# Side-chain preferences at a nanobody interface with a leucine-rich repeat protein

## The target surface

A surface that mixes exposed hydrocarbon with charged and polar groups poses a double problem: a binder must cover the nonpolar side chains while compensating the polar ones for any water it displaces. The target here, a leucine-rich repeat containing protein from Hydroidolina, presented such a mixture across its strands and neighboring loops.

Target sequence: MSIFAGLDDSSGSNIDFSLSLSYQGLNEIPEDVIKKHSKQTTSLDLSYNIFKCLISLRQFDQLHTVILDHNALDEHFCFPGKFPAIKLLSVNGNKIANLSVFVNRMSQDLPNLTFLSMMKNDAAPSYFNGGTKSQNEDYRSYVISHFPKLRNLDGWPILDGEREQAYRLYGKRWKIKKRTASSYT

Starting nanobody sequence: QVQLVESGGGLVQAGDSLTLSCAASGRTYSIFFMGWFRQHPGKEREFVASINEYTDPTYYADSVKGRFTISRDDVKNMVYLQMNSLKPEDTAVYYCAALASILPSVRAEEYNYWGQGTQVTVSS

Modelled complex:
């Protein structure tokens, strides 16, 4: 367990507190860690564990950064509620296989996400898993269309032209369908 | 390969303001913090300020809080250090640095990329 605490006087309010529980064989966050640290933790590293579920994050109300690389997450995991302050999520090397299930849920849970990394998941086609350039481009367009504030996907900046393309492919069709459904309910 | 180029250093008088700039180029996209360090003659580099590239928190050394402001321009890929109320003890070589860790650090040895440095001299 590693801890870093920083004081941010420029904002006048936030103290940045980084907690790492990486390489601990965890499937849940220990109660003593939650009691001691949950209320001040802003950056949480849970990488290289066996997490399948994030219910323990319910107690963490200051998070802006979550690292879940190399766990056992599939596309059905979710945050325990809405976390509008989380801007950075990394879930590399998990078991996320269904892109639409993951992206639809995560965009609801994390509406203000600016950075997402999900490399080395079956849902993210790239040369690492035998995906073509065209499959990677379509995957990127789909993800971009669900995260309006995203600036970086899988370590690559999202360009204005790329967001325009994503809107043309998925945003127009998606938004028209959603508005029509809302109109009938 | 990330390349960092500082500019804006020079000679000023105590009480003056100065803005340092850092231009970042290259293809690394795992840079999560941009920061400034300074090195006084005969001393190790010390942390001055840093900014998270994706979540926007800023961090300052106690000796510069309230006088220095770090900011960024995502369009120009620039990071700035606005230095106000300069003192002779701010005289140093200032370095732009980049950190490839999602978690913050104030330790110079943890930073992955460095600029060449720019001299700031504050005369009384």
């Amino acid at each position: 367990m590693s801890i870093f605490a920083g004081l941010d006087d420029s904002s006048g309010s936030n103290i940045d507190f980084s907690l790492s529980l990486s390489y601990q064989g965890l499937n849940e966050i220990p109660e003593d860690v939650i009691k001691k640290h949950s209320k001040q933790t802003t950056s949480l590293d849970l990488s290289y564990n066996i997490f399948k579920c994030l219910i323990s994050l319910r107690q963490f109300d200051q998070l802006h950064t979550v690292i879940l690389d190399h766990n056992a997450l599939d596309e059905h995991f979710c945050f325990p509620g809405k976390f509008p302050a989380i801007k950075l999520l990394s879930v590399n090397g998990n078991k996320i296989a269904n892109l639409s299930v993951f992206v639809n849920r995560m965009s609801q849970d994390l509406p203000n996400l600016t950075f997402l990394s999900m490399m080395k998941n079956d849902a993210a086609p790239s040369y690492f898993n035998g995906g073509t350039k065209s499959q990677n481009e379509d995957y990127r367009s789909y993800v971009i269309s669900h995260f309006p504030k995203l600036r970086n996907l899988d370590g690559w900046p999202i360009l204005d032209g790329e967001r325009e393309q994503a809107y043309r492919l998925y945003g127009k069709r998606w938004k028209i369908k959603k508005r029509t459904a809302s109109s009938y309910t | 390969q990330v390349q960092l180029v500082e500019s804006g250093g020079g000679l000023v008088q105590a009480g003056d303001s100065l803005t340092l700039s850092c231009a970042a180029s290259g293809r690394t996209y795992s840079i999560f913090f941009m920061g400034w360090f300074r090195q006084h003659p005969g001393k190790e580099r010390e942390f001055v300020a840093s900014i998270n590239e994706y979540t926007d928190p800023t961090y300052y050394a106690d000796s510069v809080k309230g006088r220095f402001t770090i900011s960024r321009d995502d369009v120009k890929n620039m990071v700035y250090l606005q230095m106000n109320s300069l003192k002779p003890e701010d005289t140093a070589v200032y370095y732009c640095a980049a950190l490839a860790s999602i978690l913050p650090s104030v330790r110079a040895e943890e930073y992955n990329y460095w600029g060449q440095g720019t001299q700031v001299t504050v005369s009384s």

All structures and outcomes were computed, and none was tested by experiment. Residues are numbered sequentially along each chain, without an antibody numbering scheme. A script chose the substitutions, and each mutant was compared with the parent sequence, meaning the best design up to that point.

## Contacts across the binding loops

The CDR2 substitution Y54D was computed to be unfavorable. The binder's Tyr54 had rested against target Phe115 and Asn152, with a hydrogen bond to Asn152 and a backbone hydrogen bond to target Thr114. With aspartate, the nanobody could not be placed reliably, perhaps because a short, charged side chain could not reproduce this mix of packing and bonding.

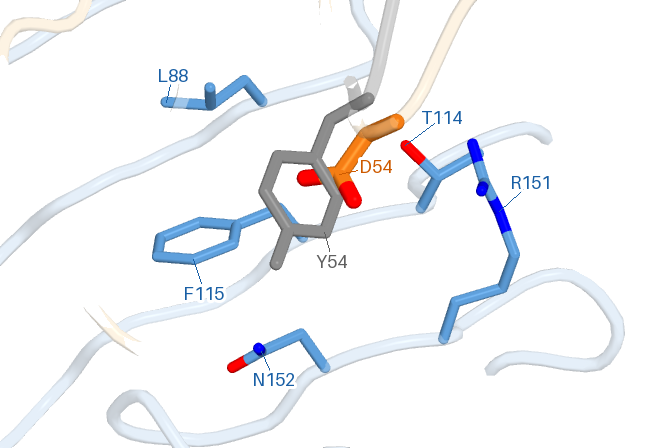
Y54D laid onto the parent pose near target Thr114, Phe115 and Asn152, with the old side chain gray, the new one orange and target residues blue. The close-ups each come from a single predicted structure, whose polar contacts are dashed; the text counts only contacts that most of the models share.

Combining E53L in CDR2 with V106I in CDR3 was predicted to be highly advantageous. Binder Leu53 kept the glutamate's backbone hydrogen bond to target Arg151, while Ile106 reached target Gly6, where valine had lacked a consistent partner. The nanobody shifted: its Tyr29 gained a backbone hydrogen bond to target Asn152, and its Leu103 and Pro104 met target Ile67 and Ser18, respectively. This wider fit may explain the gain, though neither substitution could be credited alone. The mutant became the parent sequence.

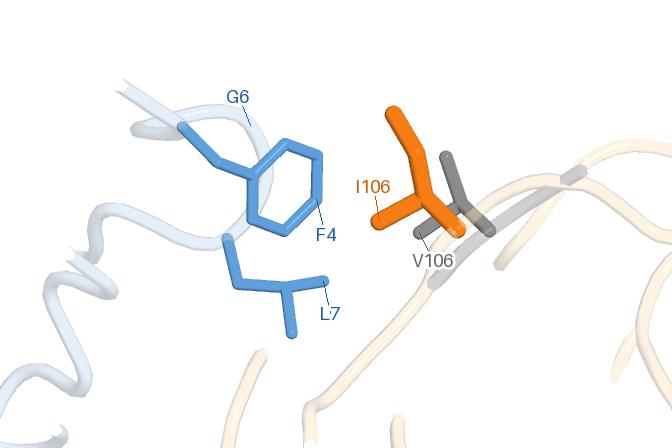
V106I beside target Phe4, Gly6 and Leu7.

The CDR1 mutant Y29D was expected to be a much weaker binder. Besides its backbone hydrogen bond, the binder's Tyr29 had lain against target Trp156 and Pro157. Aspartate left no dependable model of the complex, consistent with a carboxylate being a poor partner for those largely nonpolar rings.

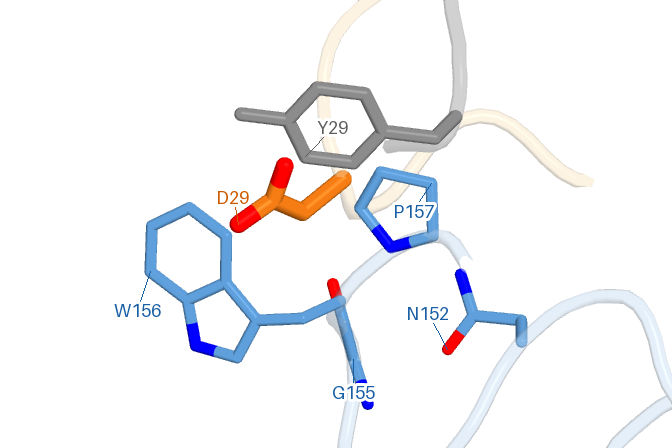
Y29D laid onto the parent pose near target Asn152, Trp156 and Pro157.

F32V, also in CDR1, was predicted to be severely damaging. The binder's Phe32 had covered target Leu88 and Phe115, and without it the binding geometry became uncertain. Because valine is also hydrophobic, the loss probably reflected its shorter reach or its lack of a ring.

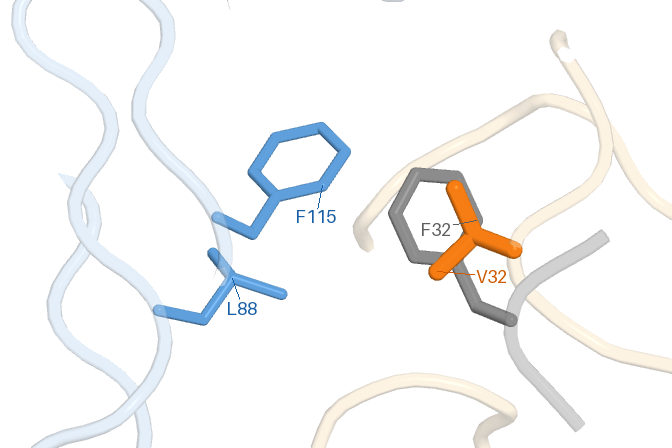
F32V beside target Leu88 and Phe115.

Together, Y29H and I106S were computed to be strongly unfavorable. Binder His29 still met target Trp156 and Pro157 but lost the backbone hydrogen bond to Asn152. In CDR3, Ser106 only grazed target Leu7, where isoleucine had rested on Gly6, and binder Pro104 parted from target Ser18. Either loosened loop could have been responsible.

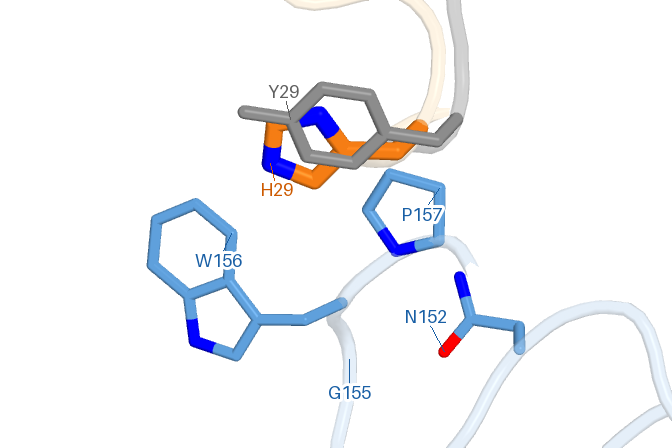
Y29H beside target Asn152, Trp156 and Pro157.

## CDR2 and the neighboring nonpolar patches

Y54N was predicted to be very damaging. In this parent sequence, Tyr54 lay against target Phe115, Arg151 and Asn152, whereas the mutant had no well-defined placement. Asparagine can form hydrogen bonds, so polarity without the length and surface of tyrosine appeared insufficient.

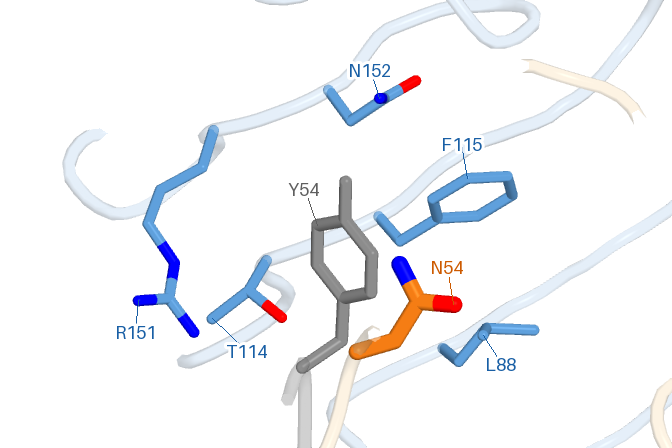
Y54N among target Thr114, Phe115, Arg151 and Asn152.

A mutant carrying Y29I in CDR1 with P57T and T58H in CDR2 was expected to be a far weaker binder. In a shifted pose, its Ile29 merely brushed target Gly155, giving up the tyrosine's contacts. Its Thr57 scarcely reached target His64, against which proline had packed, and position 58 traded a marginal contact with target Asn14 for one with Asp9. The salt bridge from binder Asp56 to target Lys87 also disappeared. The cost could not be divided among the substitutions.

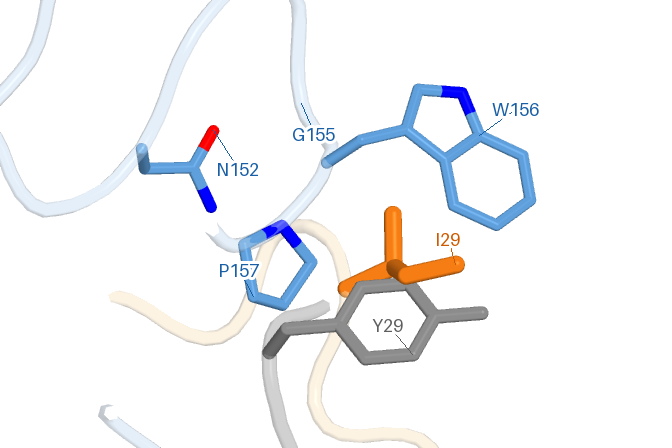
Y29I beside target Gly155, Trp156 and Pro157.

The CDR2 pair T55H and Y59D was computed to be highly unfavorable. Binder Thr55 had fitted against target His64 and Lys87, hydrogen bonding to the histidine, while binder Tyr59 had packed against and hydrogen bonded to target Asp16. No trustworthy pose remained. Crowding by the larger histidine and repulsion between the aspartates were both plausible causes.

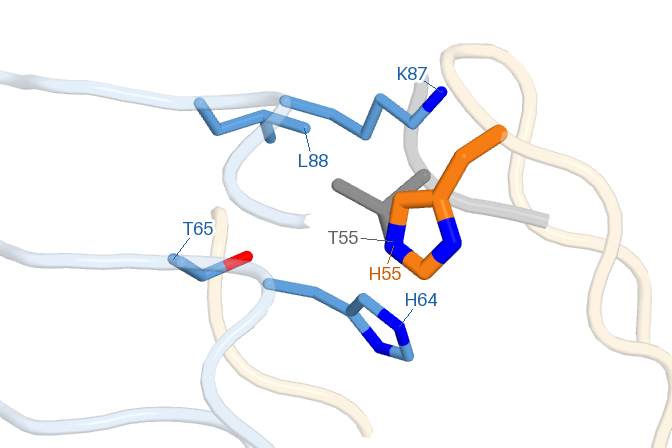
T55H beside target His64, Thr65, Lys87 and Leu88.

In CDR3, I102G was predicted to be severely damaging. The binder's Ile102 had covered Ile67 and Leu88 on the target's strands, and the glycine mutant could not be positioned with confidence. Removing the side chain presumably uncovered this hydrophobic patch and may also have slackened the loop.

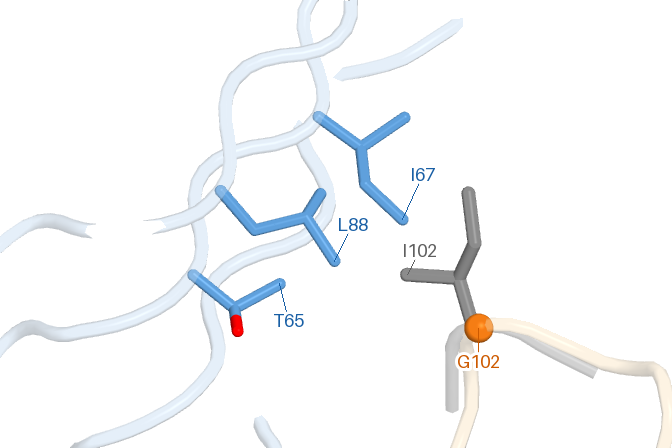
I102G laid onto the parent pose near target Thr65, Ile67 and Leu88.

The Y54F mutant was expected to be a much weaker binder. Phenylalanine retained the ring that had met target Phe115, Arg151 and Asn152, yet the pose became unreliable. Since only the hydroxyl was removed, that group appeared important, possibly through the hydrogen bond to target Asn152. Taken with the aspartate and asparagine mutants, this suggested that the site needed both the ring and its polar tip.

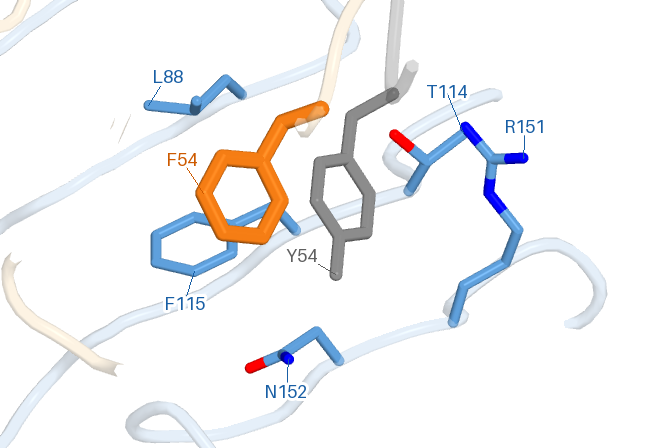
Y54F among target Thr114, Phe115, Arg151 and Asn152.

P57V, in CDR2, was computed to be favorable and was carried into the parent sequence. Valine lay against target His64 as proline had, and binder Tyr54 gained packing against target Thr114. However, binder Asp56 lost its salt bridge to target Lys87, and binder Asp62 approached the like-charged target Asp9. These mixed changes did not clearly explain the gain, although release of proline's backbone constraint may have helped the loop settle.

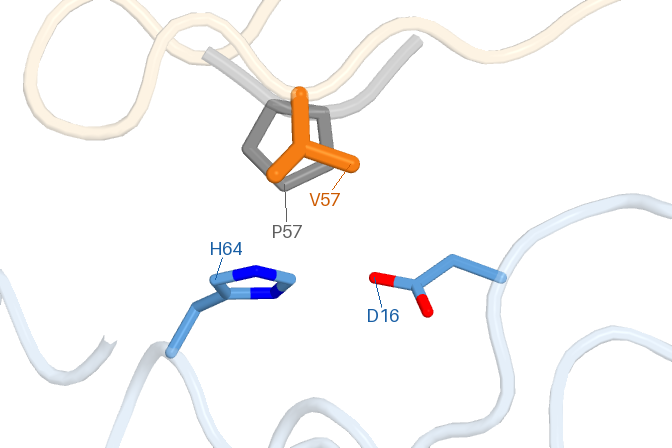
P57V beside target Asp16 and His64.

## The flanks of the site

Y29R with Y59F was predicted to be very damaging. Binder Arg29 lay against target Met119, abandoning the tyrosine's contacts with Asn152, Trp156 and Pro157. Binder Phe59 stayed on target Asp16 but lost the hydrogen bond and the contact with Ile15. A new backbone hydrogen bond between binder Ser30 and target Gly155 evidently did not compensate, nor did the separation of binder Asp62 from target Asp9.

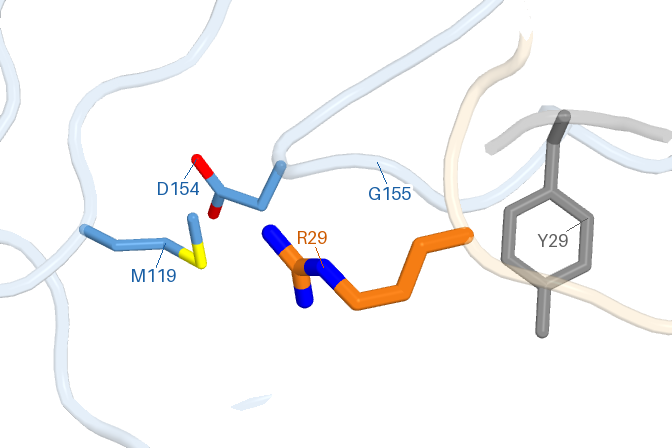
Y29R near target Met119, Asp154 and Gly155, with the parent binder laid onto the new pose.

Y59F with the CDR3 substitutions I102P and I106A was predicted to be advantageous. The pose shifted, and binder Phe59 packed against target Leu7 and Asp16 without the former hydrogen bond. Binder Pro102 preserved isoleucine's contacts with target Ile67 and Leu88, suggesting that its ring supplied the nonpolar surface that glycine lacked. Binder Ala106 met target Asp9, whereas Ile106 had by then rested on target Leu7 and Ile15. The gain could be assigned only to the combination, which became the parent sequence.

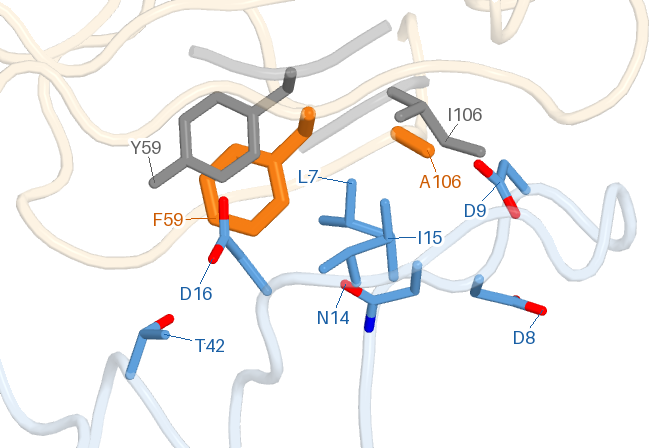
Y59F and I106A near target Leu7, Asp9, Ile15 and Asp16.

Pairing the reversion F59Y with P104G in CDR3 gave a mutant expected to be a weaker binder. As the nanobody moved, its Tyr59 kept contact with target Asp16 but not Leu7. Its Gly104 only skimmed target Asp16 and Ser18, where proline had packed against Leu7 and Ser18. A new contact between binder Leu103 and target Ser43 apparently did not make up the loss.

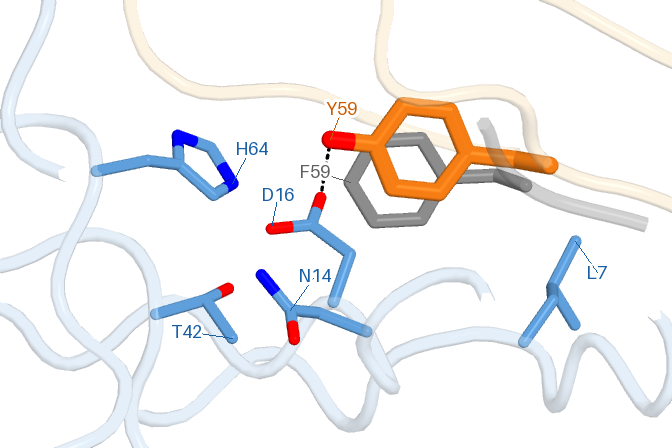
F59Y beside target Leu7, Asp16, Thr42 and His64.

F59Y alone was predicted to be tolerated, with essentially no change, and the parent sequence kept Phe59. In a shifted pose, the tyrosine exchanged contacts with target Leu7 and Asp16 for packing against Ile15 and a hydrogen bond to Thr42. Either ring therefore seemed adequate. This implicated P104G in the preceding loss and, less directly, Y29R in its earlier pairing with Y59F.

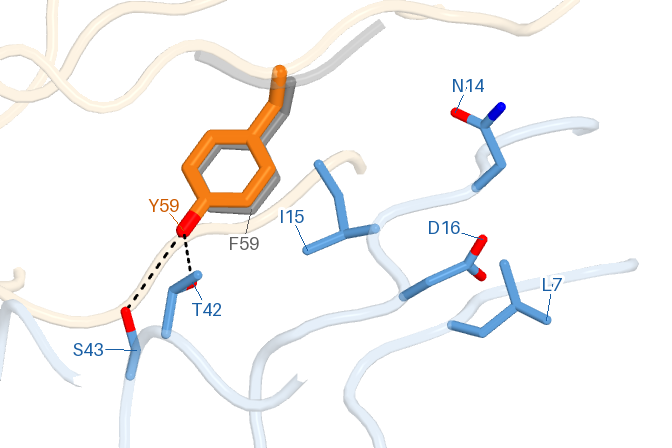
F59Y beside target Leu7, Ile15, Asp16 and Thr42.

## The surface around target Lys87 and Phe115

The combination of F32S and Y54R was computed to be strongly unfavorable. The nanobody adopted a different pose in which neither new residue held a lasting contact. Both original rings had rested on target Phe115, so a small polar residue and a flexible cation probably dismantled that cluster, although their separate effects were unresolved.

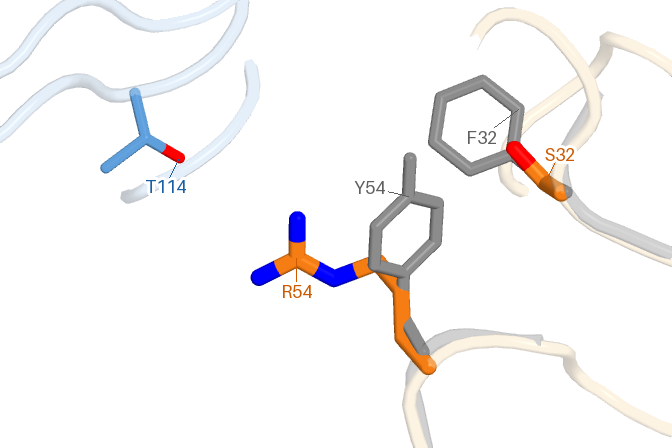
Y54R and F32S with target Thr114, the parent binder laid onto the new pose.

The CDR2 mutant T55E was expected to be a far weaker binder. Its parent's Thr55 had sat against target His64 and Lys87. Glutamate might in principle have paired with that lysine, but no reliable complex emerged. As with the mutant containing T55H, the result was consistent with limited room at this position.

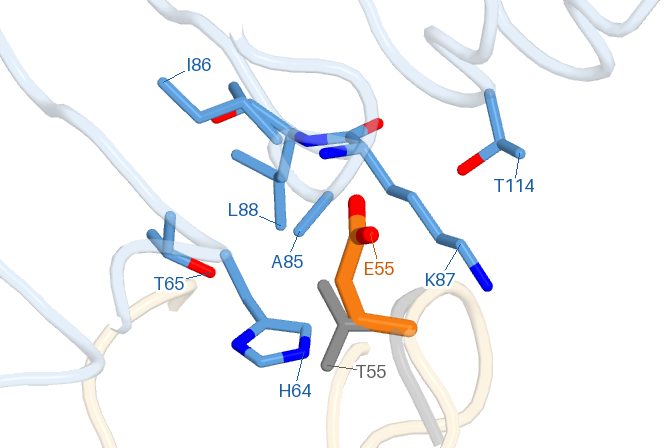
T55E laid onto the parent pose near target His64, Lys87, Leu88 and Thr114.

## The interface as a whole

The best design carried E53L, P57V, Y59F, I102P and V106A relative to the starting nanobody. It was expected to be a much stronger binder than the start, and its interface was modelled with confidence.

Final sequence: QVQLVESGGGLVQAGDSLTLSCAASGRTYSIFFMGWFRQHPGKEREFVASINLYTDVTFYADSVKGRFTISRDDVKNMVYLQMNSLKPEDTAVYYCAALASPLPSARAEEYNYWGQGTQVTVSS

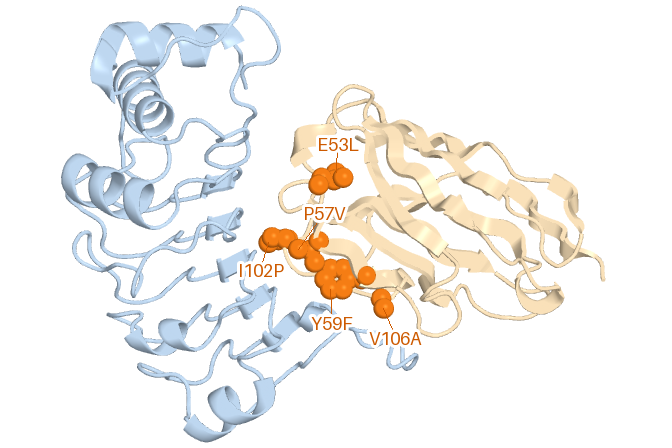
The final complex, with the target pale blue, the binder pale orange and the side chains that differ from the start as orange spheres.

The predictions favored an interface carried by aromatic binder residues: Tyr29 against target Trp156 and Pro157, Phe32 over target Leu88 and Phe115, and Tyr54, hydroxyl included, beside target Phe115, Arg151 and Asn152. Elsewhere in CDR2 they favored a compact threonine at 55 and valine at 57, both against target His64, and accepted phenylalanine or tyrosine at 59. In CDR3 they favored isoleucine or proline at 102 over target Ile67 and Leu88, and proline at 104 against target Leu7 and Ser18. The binder's Leu53 and Ala106 were supported only as parts of combinations.

By the same predictions, the changes to avoid were shrinking or charging the aromatic anchors, removing the hydroxyl of binder Tyr54, enlarging position 55, and placing glycine at 102 or 104. Close nonpolar packing with well-placed hydrogen bonds appeared to suit this target better than added charge, since every mutant that introduced aspartate, glutamate or arginine was computed to be unfavorable.